# Side-chain replacements in a nanobody designed against a Streptomyces PKD domain-containing protein

The site on this PKD domain-containing protein from Streptomyces poses a problem of mixed chemistry. Aromatic rings and a methionine project from its strands, and burying them excludes water. The neighbouring loops present amide and backbone groups that need hydrogen-bond partners once that water is gone. The binder, a nanobody (VHH), has to accommodate both.

Target sequence: TVRAGRPPAGEEPTASFTVFCMQDVCDFDARRSSDPDGDIASYAWDFGDGTGGSGATVSHRYPAAQQNYTVRLTVTDTAGHTGTATRTLQCWNLGTSAFCFPR

Starting nanobody: QVQLQESGGGLVQAGGSLRLSCAASGSTSGIIVLGWYRQAPGKQRELVAHSYSETRLYYADSVKGRFTISRDNAKNTVYLQMNSLKPEDTAVYYCNAIRLDRRLKLYFYWGQGTQVTVSS

Structure prediction before any mutation:
Amino acid sequence: TVRAGRPPAGEEPTASFTVFCMQDVCDFDARRSSDPDGDIASYAWDFGDGTGGSGATVSHRYPAAQQNYTVRLTVTDTAGHTGTATRTLQCWNLGTSAFCFPR
Amino acid sequence: QVQLQESGGGLVQAGGSLRLSCAASGSTSGIIVLGWYRQAPGKQRELVAHSYSETRLYYADSVKGRFTISRDNAKNTVYLQMNSLKPEDTAVYYCNAIRLDRRLKLYFYWGQGTQVTVSS
């Protein structure tokens, strides 16, 4: 939420994350995200499959489907500014589970 | 192209052990995963184990603690040590390789399969 009548608190935070997938479970780590004026207050994830999550680190299991997903991280600093980062995952249906690979 | 040849299957009594081997040949540069799937009659193919490296290993919950995947990178060979076998482990076991080419495309390869039958 932007507060009227205050000087800007600073620049947008920078969202950044790494991803590693083992089979259909992908681990996301946003701890490289940064803010020039303070700490990151929250981390929000859109996993691209209709589900979401929160926190600086998160694990997510993808469905057994042949599909690409756009993963979006939104970070919010203590002043309410946001930054985003995205990455594509390709998932293949290999039977009862997916195999997912980050691009 | 990658060719995969499994060996080591057979008939074993419950509680016994088998060791499967799979040798990869052909265009083996760029293989990032070697592993094993299995398929019992009337069921979908399911993952048993994947080796991403000597230390980065994945196991299905049904085999954790009983099966061990390992690899010999010099021979492009992956192994599955199967201990404490149960009748529900009966299946055709397929070797699997995943290769990433220089253009970052993924290719999936499968062996012909080796039968494992566990009798009670």
């Amino acid at each position: 939420t932007v507060r009227a009548g205050r000087p800007p608190a600073g620049e947008e935070p920078t969202a950044s994350f790494t991803v590693f997938c083992m089979q259909d479970v992908c681990d996301f780590d946003a701890r490289r995200s940064s803010d020039p004026d303070g700490d990151i207050a929250s981390y929000a994830w859109d996993f691209g499959d209709g589900t979401g999550g929160s926190g600086a680190t998160v694990s997510h299991r993808y469905p057994a489907a042949q599909q690409n997903y756009t993963v979006r991280l939104t970070v919010t600093d203590t002043a309410g500014h946001t930054g985003t980062a995205t990455r594509t995952l390709q998932c293949w249906n290999l039977g009862t589970s997916a195999f997912c690979f980050p691009r | 192209q990658v060719q995969l040849q499994e060996s080591g299957g057979g008939l074993v009594q419950a509680g016994g052990s088998l060791r499967l081997s799979c040798a990869a040949s052909g265009s083996t540069s760029g293989i990032i995963v070697l592993g094993w799937y299995r398929q019992a009659p009337g069921k979908q193919r399911e993952l048993v184990a994947h080796s991403y490296s000597e230390t980065r290993l994945y196991y299905a919950d049904s085999v954790k603690g009983r099966f061990t995947i390992s690899r010999d990178n010099a021979k492009n060979t992956v192994y599955l040590q199967m201990n404490s076998l149960k009748p529900e482990d009966t299946a055709v076991y397929y070797c699997n390789a995943i290769r990433l080419d220089r253009r970052l495309k993924l290719y999936f390869y499968w062996g012909q399969g080796t039968q494992v039958t566990v009798s009670s």

Every structure and binding effect described here is a computational prediction, not a measurement. Residues are numbered sequentially along each chain, without an antibody numbering scheme. Each round is built on, and compared with, the best design so far, called the parent sequence.

In the starting model, the nanobody's CDR3 lies against target Trp92, Leu94, Phe99 and Phe101, with help from CDR1. CDR2 meets target Phe20, Met22, Gln23 and Phe99, while framework residues engage the target loop containing Leu94 and Thr96.

## Round 1: Leu104Asn and Phe108Met

Together, Leu104Asn and Phe108Met are predicted to destabilize binding. In CDR3, Asn104 keeps the backbone hydrogen bond to target Arg103, but Met108 only grazes target Leu94, where the phenyl ring also covered Trp92 and Phe99. Binder Val33 loses target Phe99, and binder His50 its hydrogen bond to target Gln23. Loss of the ring is a plausible cause, although neither replacement is isolated.

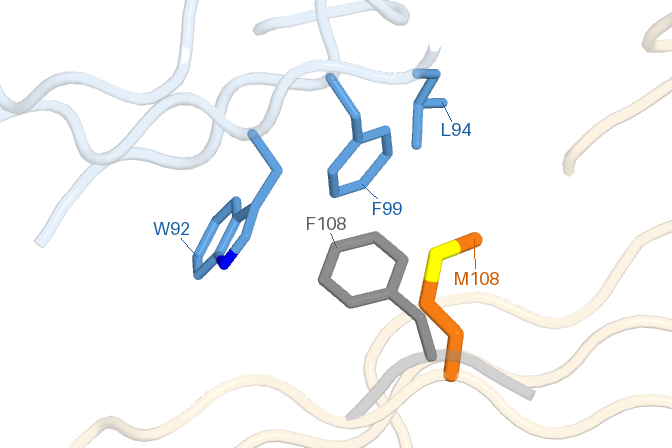
Phe108Met beside target Trp92, Leu94 and Phe99, with the old side chain gray, the new one orange and target residues blue. Here and below, any dashes link polar atoms that lie close in one sampled model; the text follows the consensus of the predictions, so the two can differ.

## Round 2: Tyr58Pro and Ile98Thr

Introducing Tyr58Pro and Ile98Thr greatly decreases predicted affinity. In the parent sequence, Tyr58 of CDR2 rests on target Met22 and Gln23, and Ile98 of CDR3 on target Phe99. The variant cannot be placed reliably. Proline may distort the backbone and threonine brings polarity to an aromatic surface, so either could be responsible.

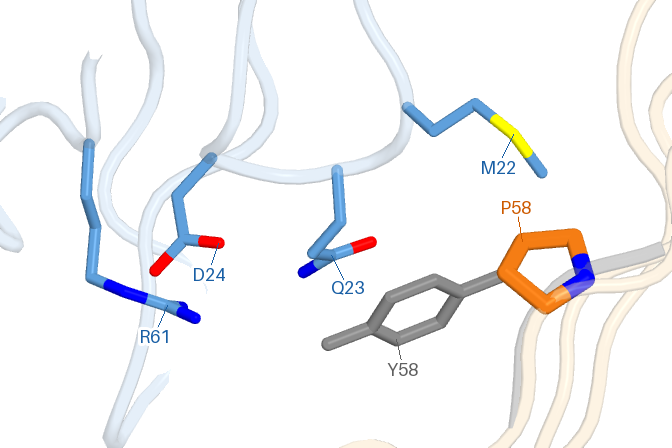
Tyr58Pro laid onto the parent's pose, near target Met22, Gln23, Asp24 and Arg61.

## Round 3: Leu106Ile

Leu106Ile makes the nanobody bind about the same in the model. Either isomer at this CDR3 position contacts target Trp92 and Phe101, and binder Arg56 additionally reaches target Met22. The rings appear to tolerate a shift in branching. The starting design remains the parent sequence.

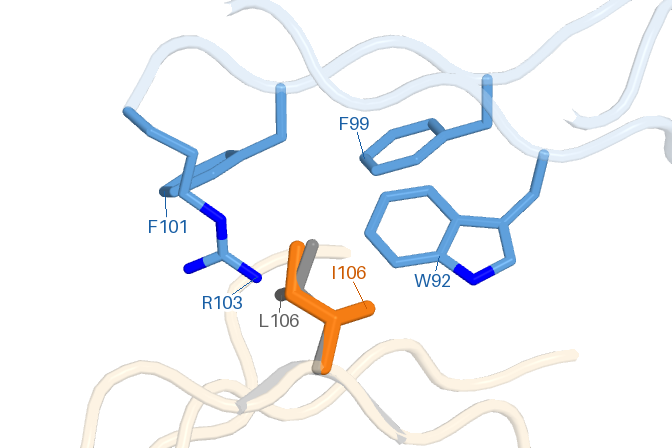
Leu106Ile among target Trp92, Phe99, Phe101 and Arg103.

## Round 4: Arg56Glu

With Arg56Glu, predicted binding deteriorates. Arg56 of CDR2 lies against target Phe20, whereas glutamate leaves that ring and only brushes Met22. A shorter, negatively charged side chain is probably a poor cover for this nonpolar patch.

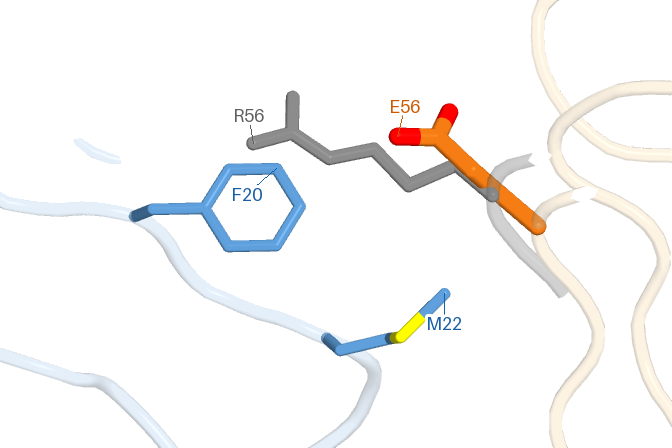
Arg56Glu near target Phe20 and Met22.

## Round 5: Leu57Tyr and Phe108Val

The combination of Leu57Tyr and Phe108Val is computed to be destabilizing for binding. Leu57 of CDR2 makes only marginal contact with target Met22, while Phe108 spans target Trp92, Leu94 and Phe99. No dependable pose emerges for the variant. Valine may be too small to replace the ring, but the tyrosine could also contribute.

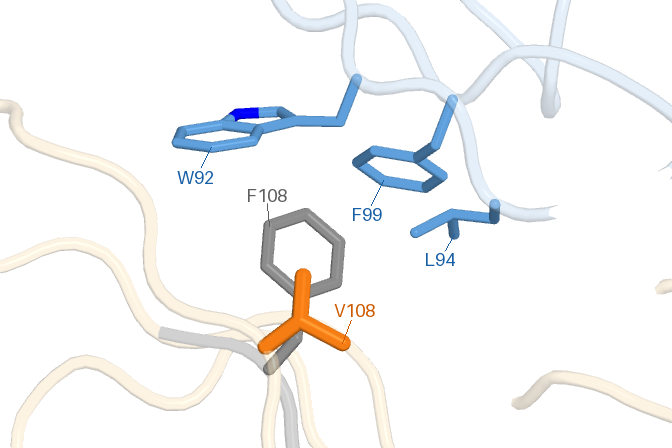
Phe108Val beside target Trp92, Leu94 and Phe99.

## Round 6: Tyr52Gly and Leu106Tyr

Introducing Tyr52Gly and Leu106Tyr sharply lowers predicted affinity. Tyr52 of CDR2 normally contacts target Met22 and Phe99 and hydrogen-bonds to the backbone of Gln23, while Leu106 sits against target Trp92 and Phe101. The variant's placement is uncertain, and this round cannot separate removing one ring from adding another.

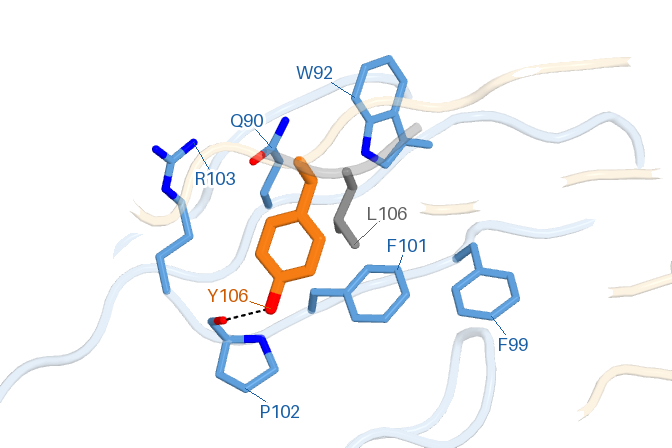
Leu106Tyr among target Gln90, Trp92, Phe99, Phe101, Pro102 and Arg103.

## Round 7: Tyr52Gly

Tyr52Gly alone makes the nanobody bind far worse in the model, again without a trustworthy pose. Glycine offers nothing in place of the ring against target Met22 and Phe99, or of the hydroxyl suited to the Gln23 backbone. This replacement suffices for a large loss, so round 6 says little about tyrosine at binder position 106.

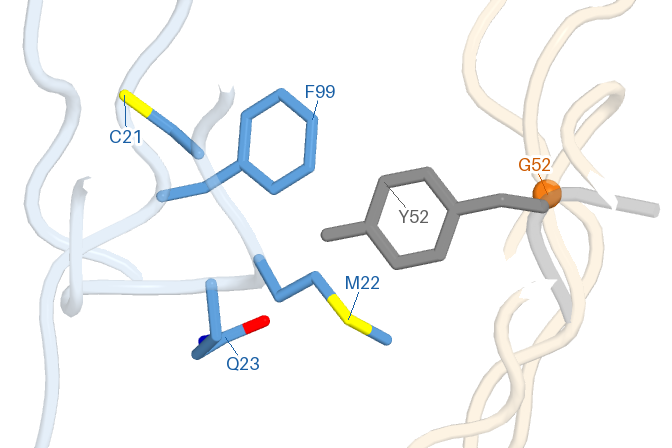
Tyr52Gly laid onto the parent's pose, near target Cys21, Met22, Gln23 and Phe99.

## Round 8: Leu100Tyr

For Leu100Tyr, predicted binding declines relative to the parent sequence. Both side chains at this CDR3 position contact target Phe101, and the variant adds packing of binder Tyr52 on target Phe20 and binder Leu106 on target Phe99. The contacts do not explain the decline.

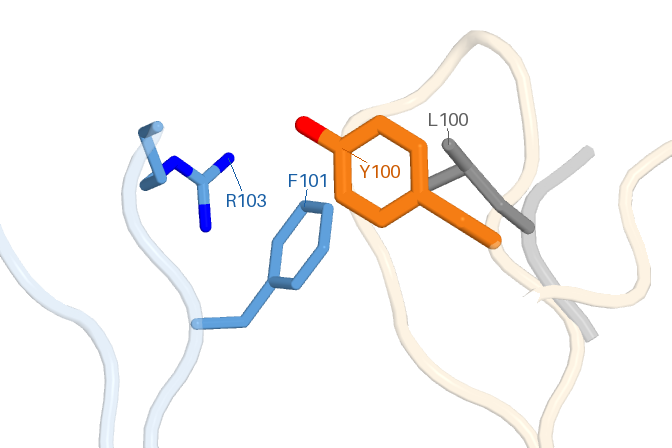
Leu100Tyr near target Phe101 and Arg103.

## Round 9: Leu100Glu

Leu100Glu is predicted to destabilize binding. Leucine covers target Phe101, whereas the glutamate variant has no well-defined pose. Although target Arg103 is nearby, the charge brings no net benefit. With round 8, this suggests a preference for a compact, nonpolar side chain here.

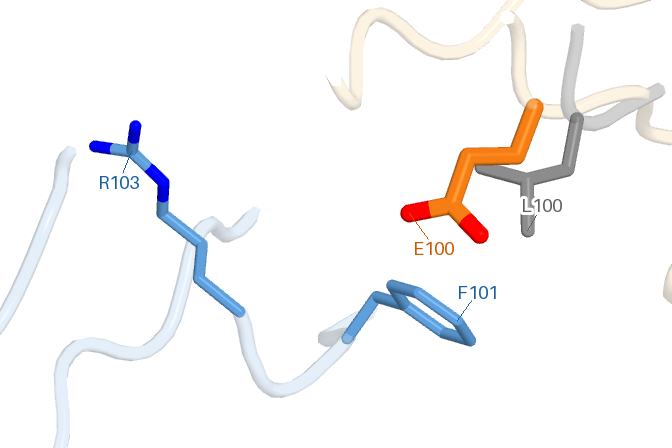
Leu100Glu near target Phe101 and Arg103.

## Round 10: Tyr52Asn and Leu104Asn

Introducing Tyr52Asn and Leu104Asn greatly reduces computed affinity. The pose is too uncertain to show what becomes of the contacts with target Met22, Gln23, Phe99 and Arg103. Asparagine can hydrogen-bond but lacks tyrosine's reach and ring surface, which fits round 7, though a contribution from Asn104 cannot be excluded.

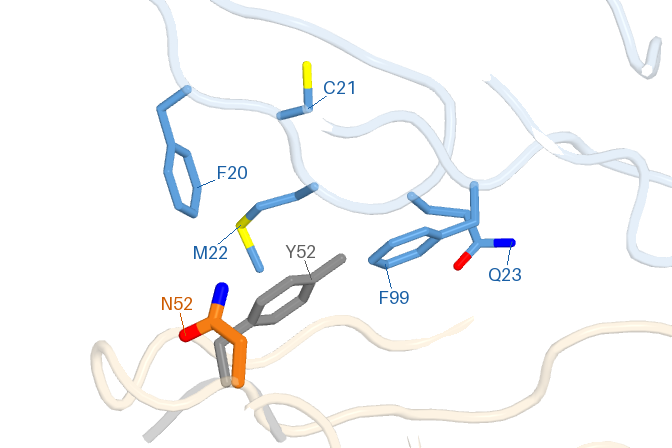
Tyr52Asn laid onto the parent's pose, near target Phe20, Cys21, Met22, Gln23 and Phe99.

## Round 11: Ile32Ser and Tyr58Phe

Ile32Ser with Tyr58Phe makes the nanobody a worse binder in the prediction. Phe58 preserves the packing on target Met22 and Gln23. In CDR1, Ile32 contacts target Phe101, but Ser32 finds no lasting partner. The lost hydrophobic contact may matter, although its effect is not separated from that of removing the Tyr58 hydroxyl.

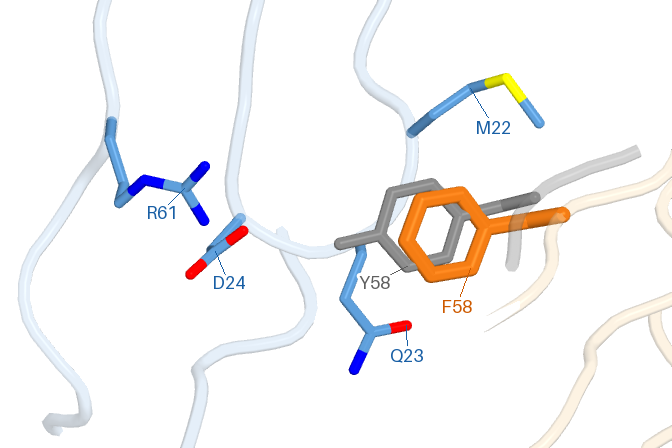
Tyr58Phe near target Met22, Gln23, Asp24 and Arg61.

## Round 12: Leu57Val and Leu104Gln

With Leu57Val and Leu104Gln, predicted binding improves. Val57 only skims target Met22, as leucine does, and Gln104 retains the backbone hydrogen bond to target Arg103. These contacts neither explain the gain nor assign it to one replacement. Both are carried into the new parent sequence.

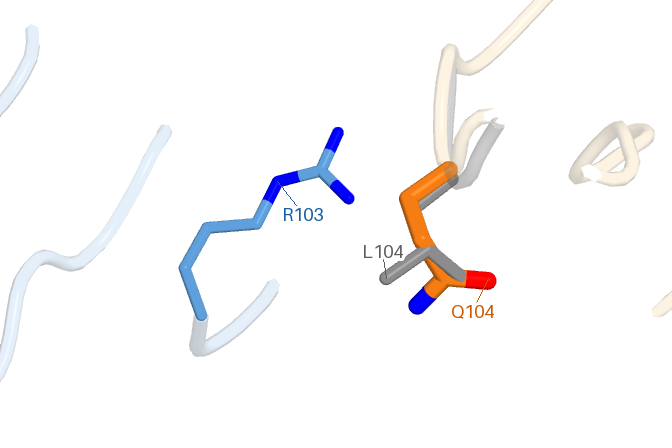
Leu104Gln beside target Arg103.

## Round 13: Arg56Leu

Arg56Leu is predicted to be roughly neutral for binding. Leucine keeps arginine's contact with target Phe20 and adds Met22. Given the glutamate result, this position seems to need hydrocarbon surface, which arginine's long stem also supplies, more than positive charge. The parent sequence retains Arg56.

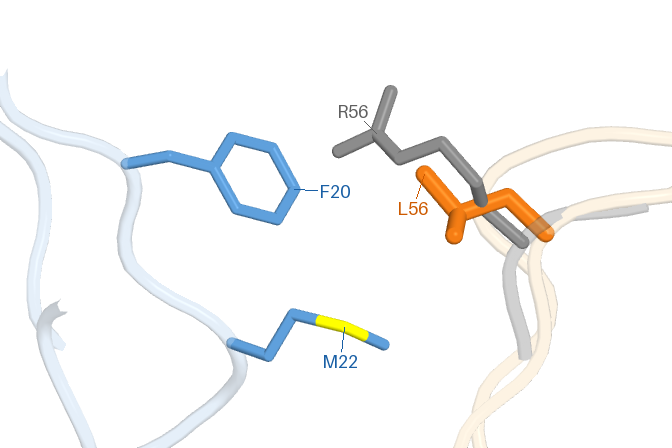
Arg56Leu near target Phe20 and Met22.

## Round 14: Tyr58Val and Leu106Ile

Introducing Tyr58Val and Leu106Ile increases predicted affinity. Val58 stays on target Met22 but gives up Gln23, and Ile106 keeps target Trp92 and Phe101. Leu106Ile alone was about neutral, which points toward Val58, but that comparison used an earlier parent sequence and the contacts show no clear cause. Both replacements are carried forward.

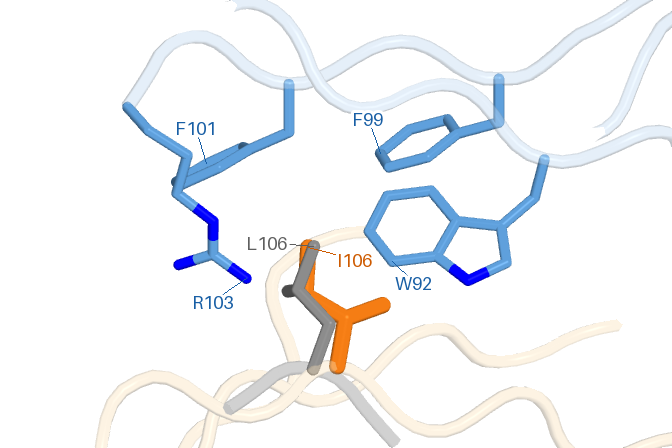
Leu106Ile among target Trp92, Phe99, Phe101 and Arg103.

## Round 15: His50Thr

His50Thr makes the nanobody bind better in the model. In CDR2, Thr50 keeps the hydrogen bond to target Gln23 and also packs against it. Binder Val58 now reaches target Gln23 and binder Ile106 reaches target Phe99, while binder Val33 loses Phe99. The smaller side chain may let the surfaces settle closer while still satisfying the glutamine. Thr50 joins the parent sequence.

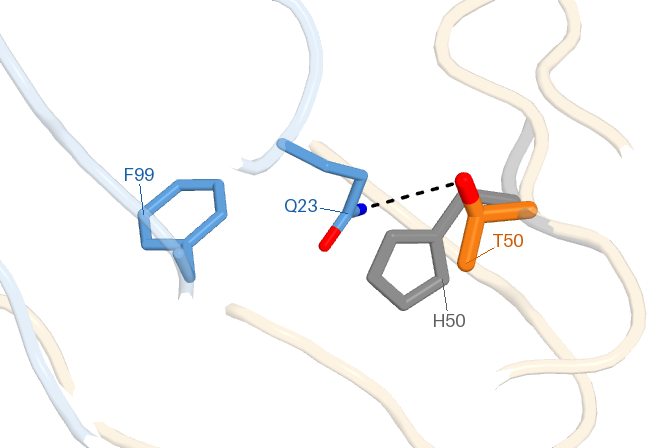
His50Thr near target Gln23 and Phe99.

## Round 16: Leu100Arg and Ile106Pro

With Leu100Arg and Ile106Pro, predicted binding deteriorates severely. Arg100 still contacts target Phe101, but Pro106 keeps only target Trp92, losing Phe99 and Phe101. Binder Gln104 loses its backbone hydrogen bond to target Arg103, and binder Glu46 leaves target Thr96. New contacts of binder Ile32 with target Phe101 and binder Val33 with target Phe99 do not compensate. Proline may reshape CDR3, and arginine may be unwelcome near Arg103, but the effects are not separated.

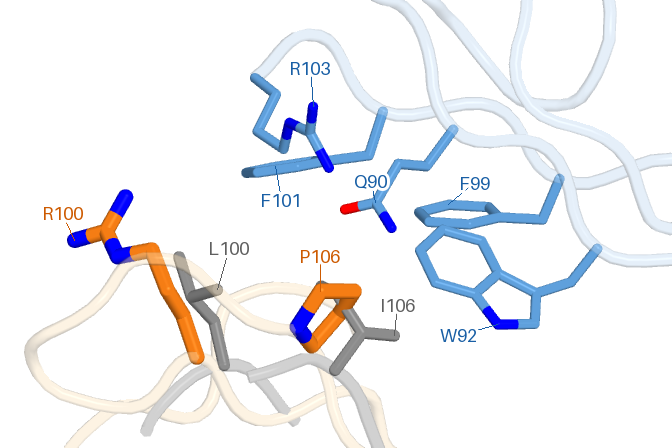
Ile106Pro and Leu100Arg among target Gln90, Trp92, Phe99, Phe101 and Arg103.

## The final design

The best design is that of round 15, carrying His50Thr, Leu57Val, Tyr58Val, Leu104Gln and Leu106Ile. It is predicted to bind far better than the starting nanobody, and its interface is modelled with confidence.

Final nanobody: QVQLQESGGGLVQAGGSLRLSCAASGSTSGIIVLGWYRQAPGKQRELVATSYSETRVVYADSVKGRFTISRDNAKNTVYLQMNSLKPEDTAVYYCNAIRLDRRQKIYFYWGQGTQVTVSS

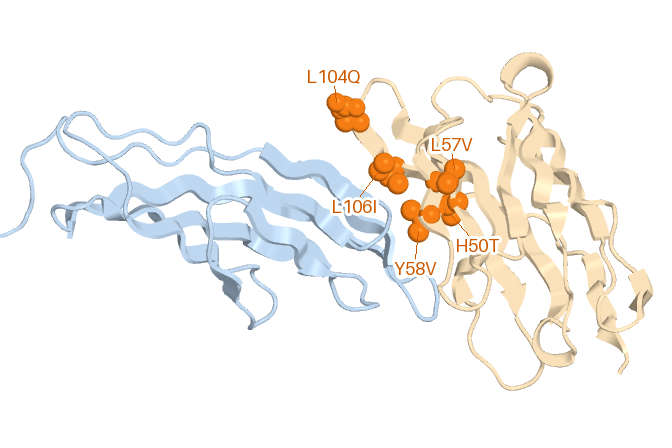
The final complex, with the target pale blue, the binder pale orange and side chains that differ from the start as orange spheres.

## What the target wants from a binder

The predictions favor hydrophobic cover for target Trp92, Leu94, Phe99 and Phe101, supplied by binder Ile98, Leu100, Ile106 and Phe108. Leucine is preferred at position 100 over tyrosine or glutamate, and either leucine or isoleucine serves at 106. The ring at 108 appears worth keeping, although it was only replaced alongside other changes.

Around target Met22 and Gln23, the predictions favor tyrosine at binder position 52, for packing and a hydrogen bond to the target backbone, and a small hydrogen-bonding threonine at 50. Position 56 accepts arginine or leucine. Val57, Val58 and Gln104 belong to favored pairs, with individual contributions unresolved. The final model also relies on framework contacts: binder Tyr37 and Leu47 meet target Gln23, and binder Gln44, Arg45 and Glu46 hold the loop around target Thr96.

The clearest things to avoid are removing the Tyr52 side chain and placing glutamate at binder position 56 or 100. Proline at 58 or 106 is suspect on the evidence of paired replacements only. Added contacts alone do not guarantee better predicted binding.